# A nanobody against tRNA 2-thiouridine synthesizing protein E

The target is tRNA 2-thiouridine synthesizing protein E from Paucidesulfovibrio, and the binder is a nanobody, numbered sequentially along its chain rather than by an antibody scheme.

Target sequence: MATVEFNGKSFEVDEDGFLQSFDGWNPDWVEYVKEQEGIAEITDDHQKVIEFLQDYYKKNGIAPMVRILSKVTGFKLKQIYELFPSGPGKGACKMAGLPKPTGCV

Starting nanobody: QVQLQESGGGLVQAGGSLRLTCALSERPRYINVLGWFRQPPGKEREFVASLRVYLGIEHYTDSVKGRFTISRDNAENTLYLQMNSLKTEDTAVYYCAASWRPGTRSVSEYNYWGQGTQVTVSS

In silico complex, binder last:
């Protein structure tokens, strides 16, 4: 159990840096993960991935498989790595405020 | 901080149309849902329609489905509600709203609100 401080906000994270609870997610979390990933700018494509991951998680209680993410967003795995250098799990799911996934990798 | 302002309300006869406009002060950062709510006289604020910003998915309450259309213009930072075949039951103060959280039909899930515009439908 650890705490991350960013932009005057506190975030509780697990040992791998994922949010402990989605209730703690806000736009400053996106900015924090953006900096950790070395992403210059959060684009509409990034936000489309984040929006889908959050909607899926709210409905299903788990992260989607990469195949489902790719089908719905239209981004192939290579494009997801271009958007999120650490990939769909450690990159996209983390930025979206989902807990550490078992199925996104 | 994004500010929202509604316009386009007024008095219209039943069967008529109105188009509501919601101007956003800036392109919303990380906003995932835009929505319209309304408060009929003597009632609580209720859900009308929502738009998933990046997926493009629209949701409508049953009583307006097929008559109202939610849309937006990214270049103008503007949300619209086209209201056709208006009924006296549509009389209400209409509010636009925005959320950075996954969309819902609940008032409590929206982070930003406009001040409202009156729509009155006469028989």

The starting design sits on a largely helical surface. In CDR1, R29 pairs with target E31, Y30 lies against target P27, V30, E31 and I42, and N32 hydrogen-bonds to target Q54. In CDR2, R52 forms a salt bridge with target D55, while Y54 and L55 cover the target stretch from D44 to F52. In CDR3, W100, R101 and P102 meet the target's F22 to P27 region, along with its Q54 and K58.

All structures here are computed, and each effect comes from comparing predicted interfaces rather than from measurement.

## 1. R52S and W100F

Following R52S and W100F, predicted affinity for the target increases over the starting design. In CDR2, the arginine's salt bridge to target D55 gives way to a serine hydrogen bond with E51. In CDR3, phenylalanine keeps the tryptophan's contacts with target W25 and P27 but leaves N26. Smaller side chains may let the loops settle better, though neither edit can be credited alone. Both are kept, and this design becomes the current lead.

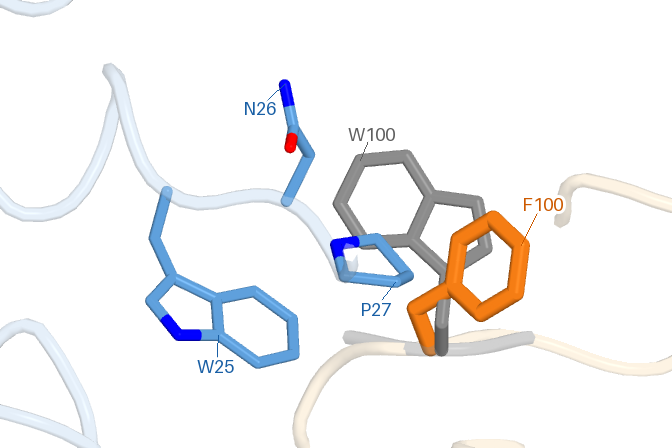
W100F beside target W25, N26 and P27, with the old side chain in gray, the new one in orange and target residues in blue. The close-ups each come from a single predicted structure, whose polar contacts are dashed; the description keeps to bonds found in a majority of the models.

## 2. Y30M and Y54V

Swap in Y30M and Y54V and the nanobody ends up a much weaker binder in the model. Methionine stays against target P27 and V30 and finds W25 and I50, but loses I42 and the hydrogen bond to E31. Valine no longer reaches target D44 or hydrogen-bonds to Q47. Each tyrosine supplied both a broad ring and a hydroxyl, and either loss could matter. The lead stands.

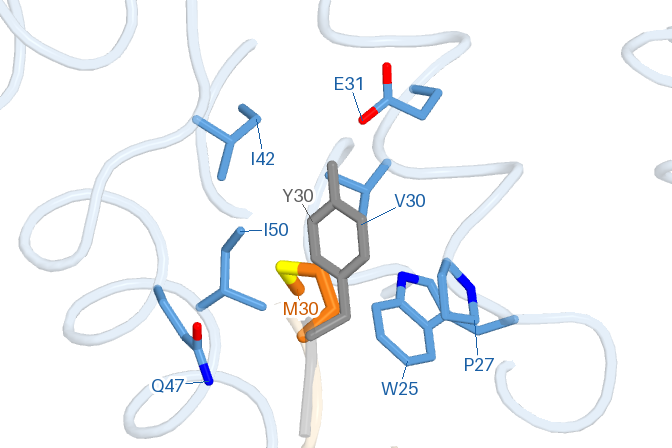
Y30M among target W25, P27, V30, E31, I42, Q47 and I50.

## 3. Y30Q and P102F

The prediction for Y30Q with P102F places the pair below the current lead. Of the tyrosine's target partners, glutamine retains only P27, and the neighboring binder R29 turns from target E31 to D44. In CDR3, phenylalanine lies against target E51 and D55, with its backbone bonded to Q54 instead of K58. The thinner CDR1 contact is a plausible cost, but the edits cannot be separated. Both are dropped.

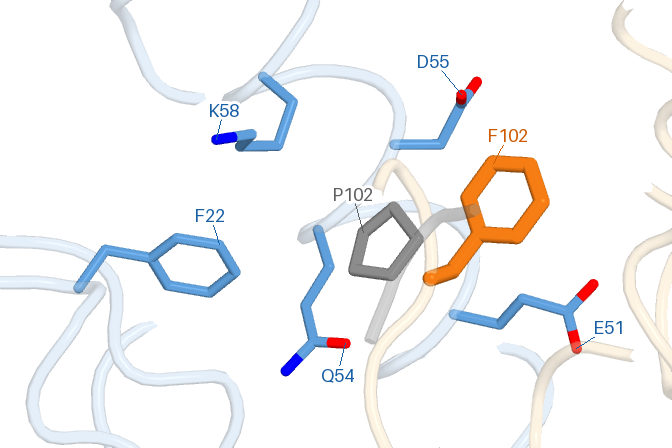
P102F near target F22, E51, Q54, D55 and K58.

## 4. P102L

P102L is predicted to impair binding severely. Leucine preserves the proline's contacts with target Q54, D55 and K58, and adds E51. The losses lie elsewhere: binder N32 lets go of target E51 and Q54, and binder F100 leaves W25. This suggests that fitting leucine against the helix displaces its neighbors. The lead keeps proline.

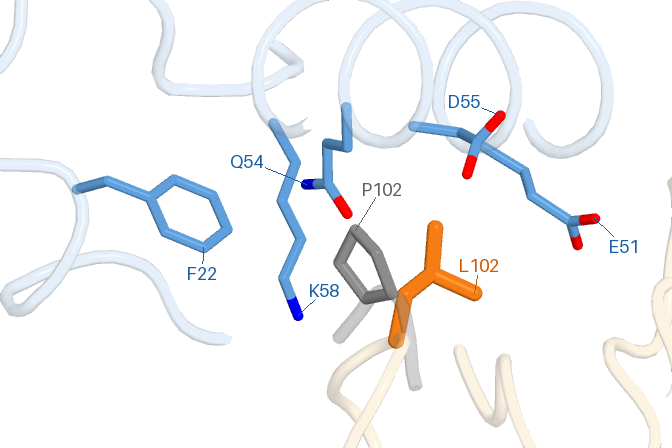
P102L with target F22, E51, Q54, D55 and K58.

## 5. P102A

The model suggests that P102A leaves affinity higher than before. Alanine touches target E51 and D55, and its backbone hydrogen-bonds to Q54. Binder S52 and I57 gain contact with target E51 and D55 respectively, although some hydrogen bonds elsewhere disappear, including that from binder N32 to target Q54. A small residue free of proline's ring constraint may let the loops seat more comfortably. P102A joins the lead.

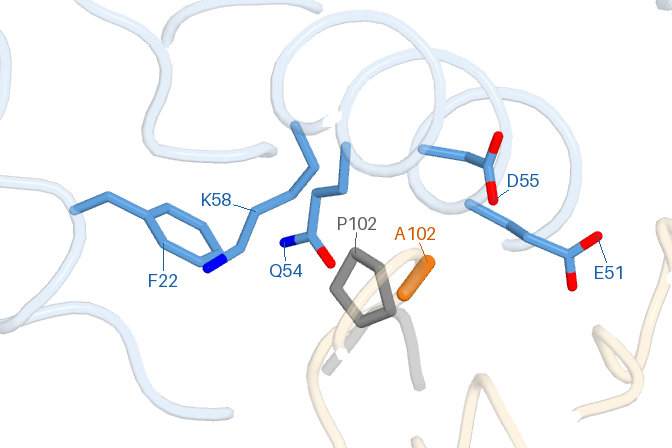
P102A facing target F22, E51, Q54, D55 and K58.

## 6. Y54L and F100I

Predicted affinity after Y54L and F100I falls sharply relative to the current lead. Leucine touches target Q47 and K48, but loses the tyrosine's side-chain contacts with D44 and E51 and its hydrogen bond to Q47. Isoleucine still meets target W25 and P27, though binder R101 next door loosens its hold on D23 and W25. Either loop could be responsible, and neither edit is kept.

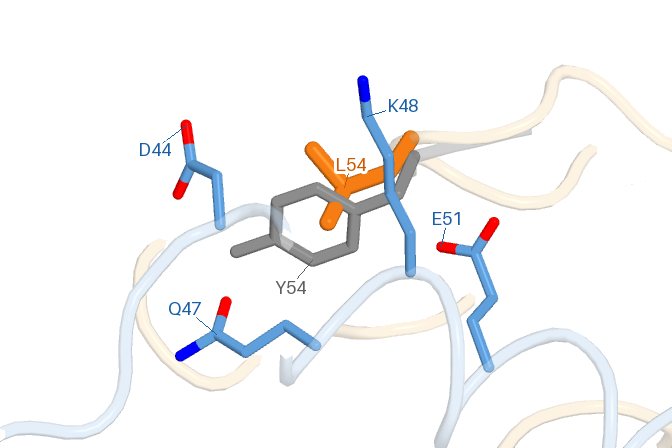
Y54L beside target D44, Q47, K48 and E51.

## 7. Y30S and N32D

With Y30S and N32D swapped in, the nanobody is expected to be a weaker binder. Serine touches only target P27, giving up V30, E31, I42 and Q47. Aspartate places a negative charge close to target E51, where asparagine was neutral. Lost surface contact and repulsion are both reasonable explanations. The lead is unchanged.

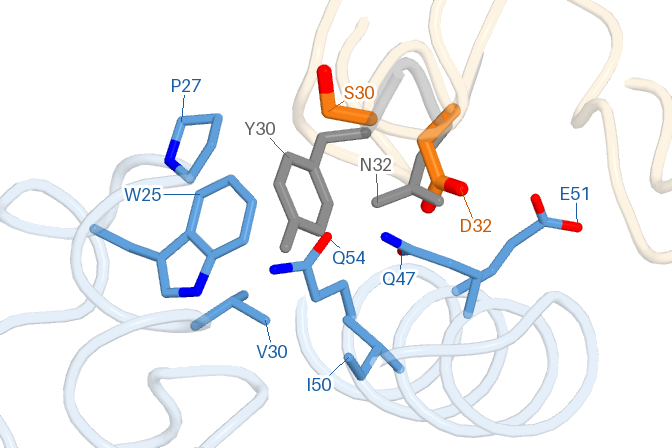
Y30S and N32D with target W25, P27, V30, Q47, I50, E51 and Q54.

## 8. S52Y and Y54T

Modelling puts S52Y with Y54T far below the current lead. The new tyrosine at 52 bonds to target D55 instead of E51, while binder I57 and H59 lose their contacts with D55, perhaps crowded out. Threonine at 54 hydrogen-bonds to target E51 but reaches neither D44 nor Q47. Moving the ring within CDR2 does not reproduce its old interactions, and the pair is discarded.

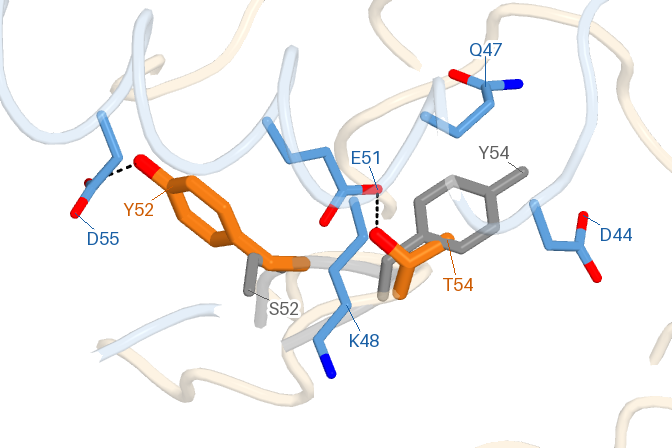
S52Y and Y54T along target D44, Q47, K48, E51 and D55.

## 9. N32Y

N32Y is expected to make little difference to binding. Asparagine touched only target E51, whereas tyrosine also reaches W25 and I50 and hydrogen-bonds to Q47. However, binder Y30 loses target I42, and binder I57 and H59 lose D55. The gains of the larger side chain appear to be offset elsewhere, and the lead retains N32.

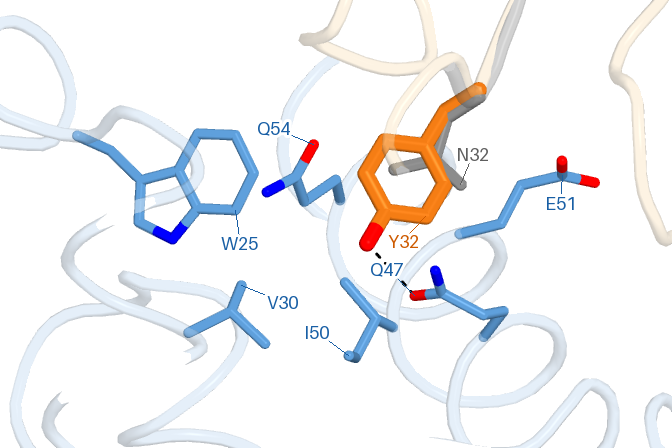
N32Y among target W25, V30, Q47, I50, E51 and Q54.

## 10. F100Y

According to the model, F100Y leaves affinity about where it was. Both rings rest against target W25 and P27, and the added hydroxyl finds no hydrogen-bond partner on the target. It seems neither useful nor obstructive, so F100 stays.

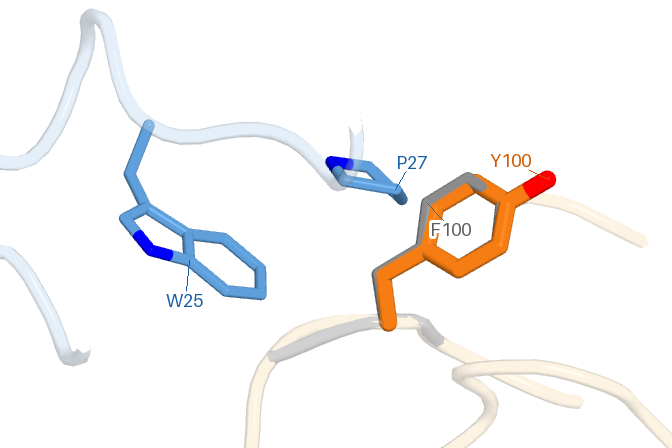
F100Y next to target W25 and P27.

## 11. R101Y

Computed affinity following R101Y decreases steeply from that of the current lead. Arginine lies along target F22, D23 and W25 and hydrogen-bonds to the backbone of the last two. Tyrosine keeps only the F22 contact. A flexible side chain ending in several hydrogen-bond donors probably suits these backbone groups in a way that a rigid ring cannot. R101 remains.

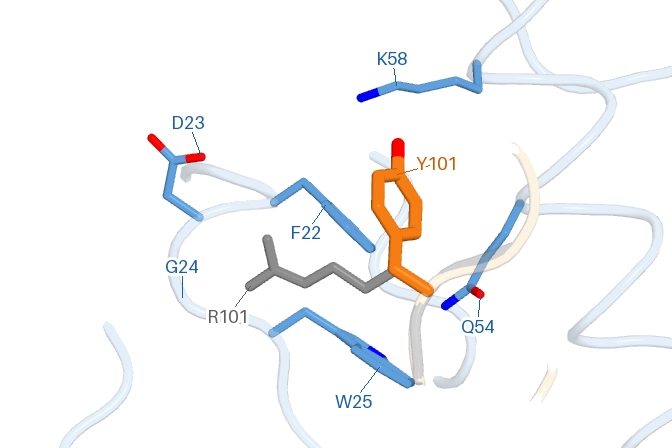
R101Y with target F22, D23, G24, W25, Q54 and K58.

## 12. Y54Q

Swap in Y54Q and the nanobody is predicted to bind much like the current lead. Glutamine spans the same target residues as tyrosine, D44, Q47, K48 and E51, and hydrogen-bonds to D44 in place of Q47. The ring therefore looks dispensable when a side chain has enough reach and a polar tip. With no clear gain, the edit is not adopted.

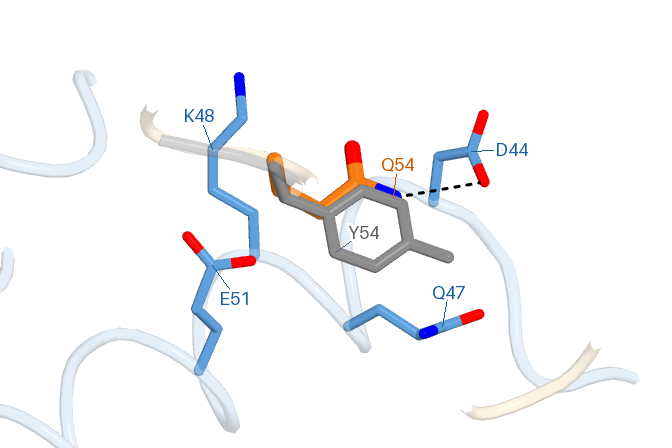
Y54Q against target D44, Q47, K48 and E51.

## 13. Y54T

The prediction for Y54T alone places it far below the current lead. Threonine makes a hydrogen bond to target E51, but falls short of D44 and loses the bond to Q47. This edit could by itself account for the drop in round 8. Set beside glutamine, it suggests that polarity without length is insufficient. Y54 stays.

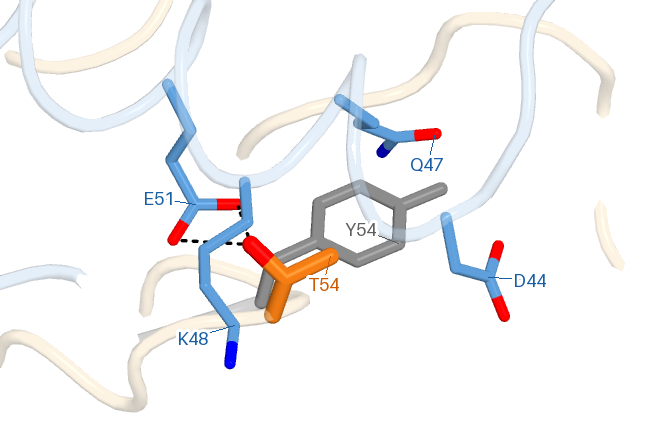
Y54T near target D44, Q47, K48 and E51.

## 14. N32L

N32L is predicted to improve binding. Leucine keeps the contact with target E51 and adds the nonpolar I50. Elsewhere, binder Y54 gains a hydrogen bond to target D44, the A102 backbone bonds to K58, and binder E109 no longer sits close to the like-charged D23, although F100 loses W25. Tyrosine also reached I50 without benefit, so leucine's advantage may lie in getting there with less bulk. N32L is carried into the lead.

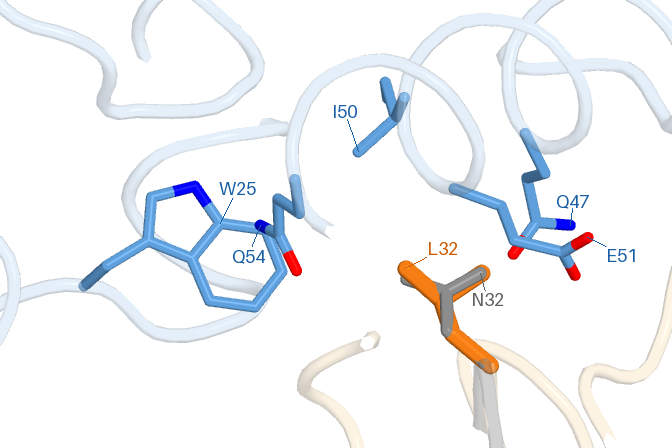
N32L among target W25, Q47, I50, E51 and Q54.

## 15. Y54R

The model suggests that Y54R leaves affinity essentially unchanged. Arginine runs along target Q47 and K48 and forms a salt bridge with D44, replacing the tyrosine's hydrogen bonds to D44 and Q47. Like glutamine, it is long and ends in hydrogen-bond donors, which may explain the even exchange. The lead keeps tyrosine.

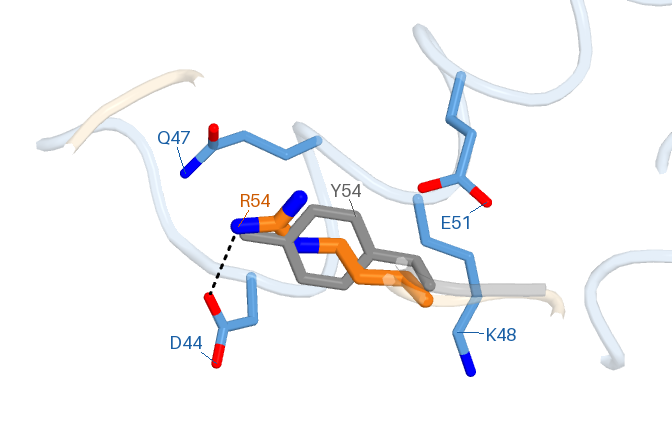
Y54R alongside target D44, Q47, K48 and E51.

## 16. Y54R and F100E

With Y54R and F100E together, predicted affinity is maintained near that of the current lead. Arginine now forms salt bridges with both target D44 and E51, while glutamate touches P27 as phenylalanine did. Since Y54R alone was about neutral, position 100 appears not to need a ring in this setting. Neither edit is taken forward.

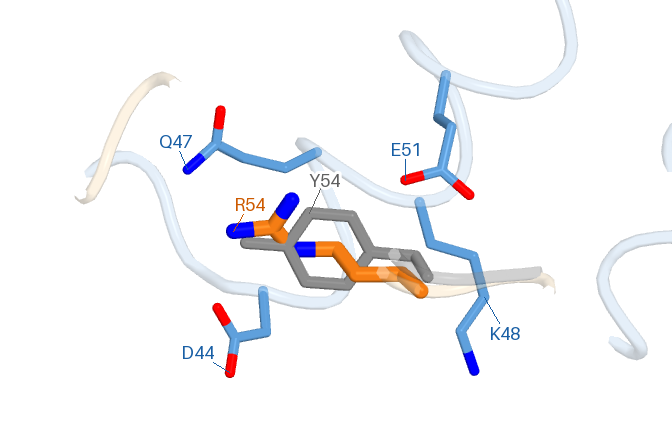
Y54R, from the paired edit, with target D44, Q47, K48 and E51.

## 17. Y54D

Introduce Y54D and the modelled nanobody becomes a far weaker binder. Aspartate still hydrogen-bonds to target Q47 and touches K48 and E51, but loses the bond to D44 and brings its negative charge close to both D44 and E51. Repulsion probably compounds its short reach. The edit is set aside.

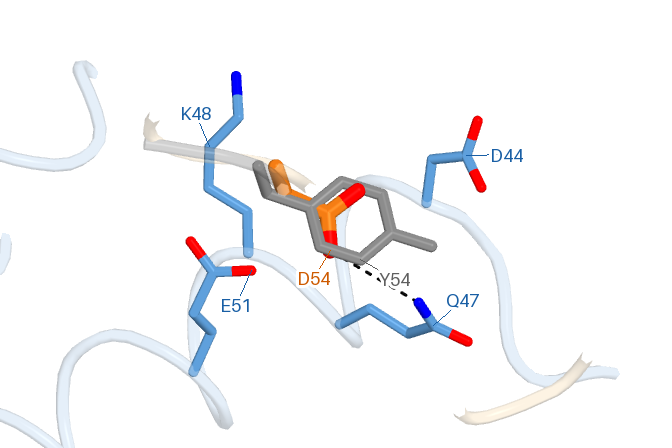
Y54D close to target D44, Q47, K48 and E51.

## 18. Y54L and I57T

Computation places Y54L with I57T below the current lead. Leucine does touch target D44 this time, as well as Q47 and K48, but its side chain cannot form hydrogen bonds. Threonine only grazes target D55, which isoleucine lay against. The result fits a need for a polar tip at 54, though the change at 57 may contribute. Both edits are dropped.

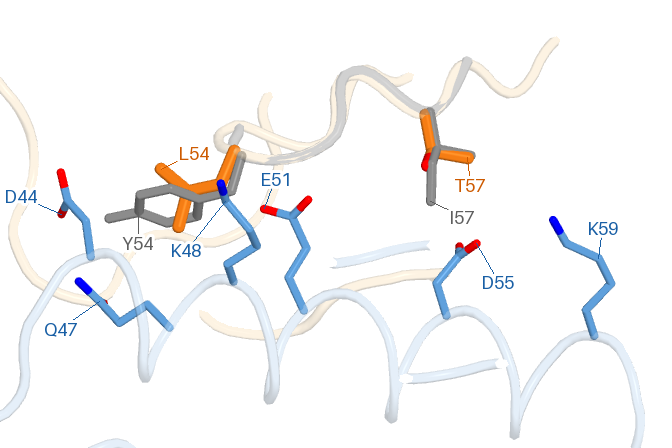
Y54L and I57T with target D44, Q47, K48, E51, D55 and K59.

## 19. L55F

L55F is expected to impair binding. Phenylalanine keeps the leucine's contacts with target K48, F52 and V72 and adds E51, yet binder I57 and H59 both lose target D55. The bigger ring may shift the rest of CDR2 away from the helix. L55 is retained.

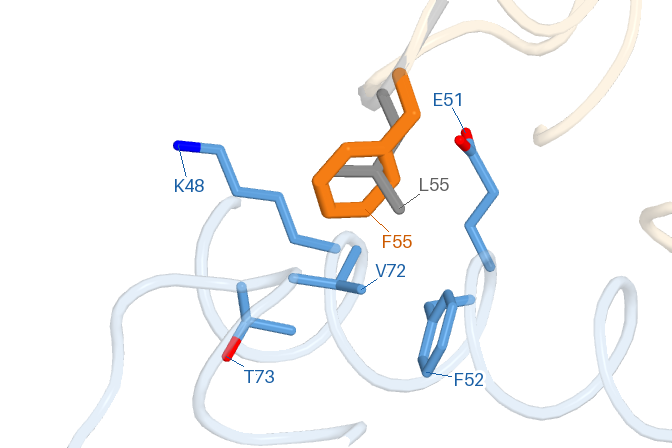
L55F against target K48, E51, F52, V72 and T73.

## The resulting design

The best design is the lead from round 14, carrying N32L, R52S, W100F and P102A. It is predicted to bind far better than the starting design, and its interface is modelled with confidence.

Final nanobody: QVQLQESGGGLVQAGGSLRLTCALSERPRYILVLGWFRQPPGKEREFVASLSVYLGIEHYTDSVKGRFTISRDNAENTLYLQMNSLKTEDTAVYYCAASFRAGTRSVSEYNYWGQGTQVTVSS

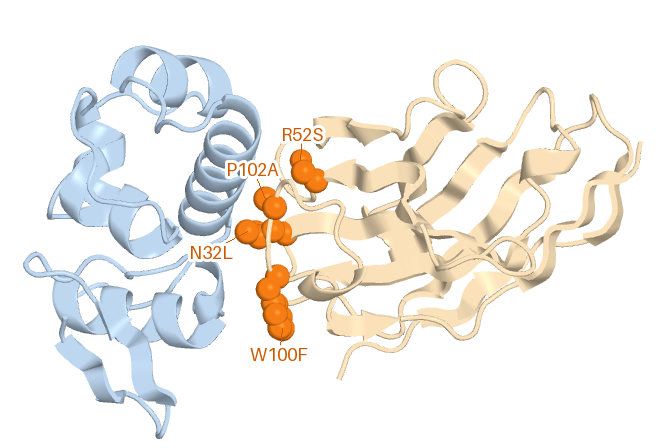
The final complex, with the target in pale blue, the binder in pale orange and side chains that differ from the start as orange spheres.

## What this target wants from a binder

The predictions favor a binder centered on target E51, which receives hydrogen bonds from the S52 side chain and the CDR2 backbone at 53 to 55. Binder position 54 needs a long side chain with a donor at its tip that reaches target D44: tyrosine, glutamine and arginine perform similarly. Leucine suits binder 55, against target F52 and V72, and binder 32, against target I50. Binder I57 and H59 hold target D55, and E109 pairs with K58.

In CDR3, the predictions favor arginine at 101, bonded to the backbone of target D23 and W25, and alanine at 102. Position 100 is more permissive, accepting phenylalanine, tyrosine and apparently glutamate. In CDR1, tyrosine at 30 covers target P27, V30, E31 and I42; every design replacing it fares worse, though always with a second edit present.

The choices to avoid, on these predictions, are short or acidic residues at binder 54, tyrosine at 101, leucine at 102 and phenylalanine at 55. Purely nonpolar residues at 54 and an acid at 32 are also suspect, on evidence from paired edits. Added bulk seems to help only when the neighboring residues can keep their own hold on the target.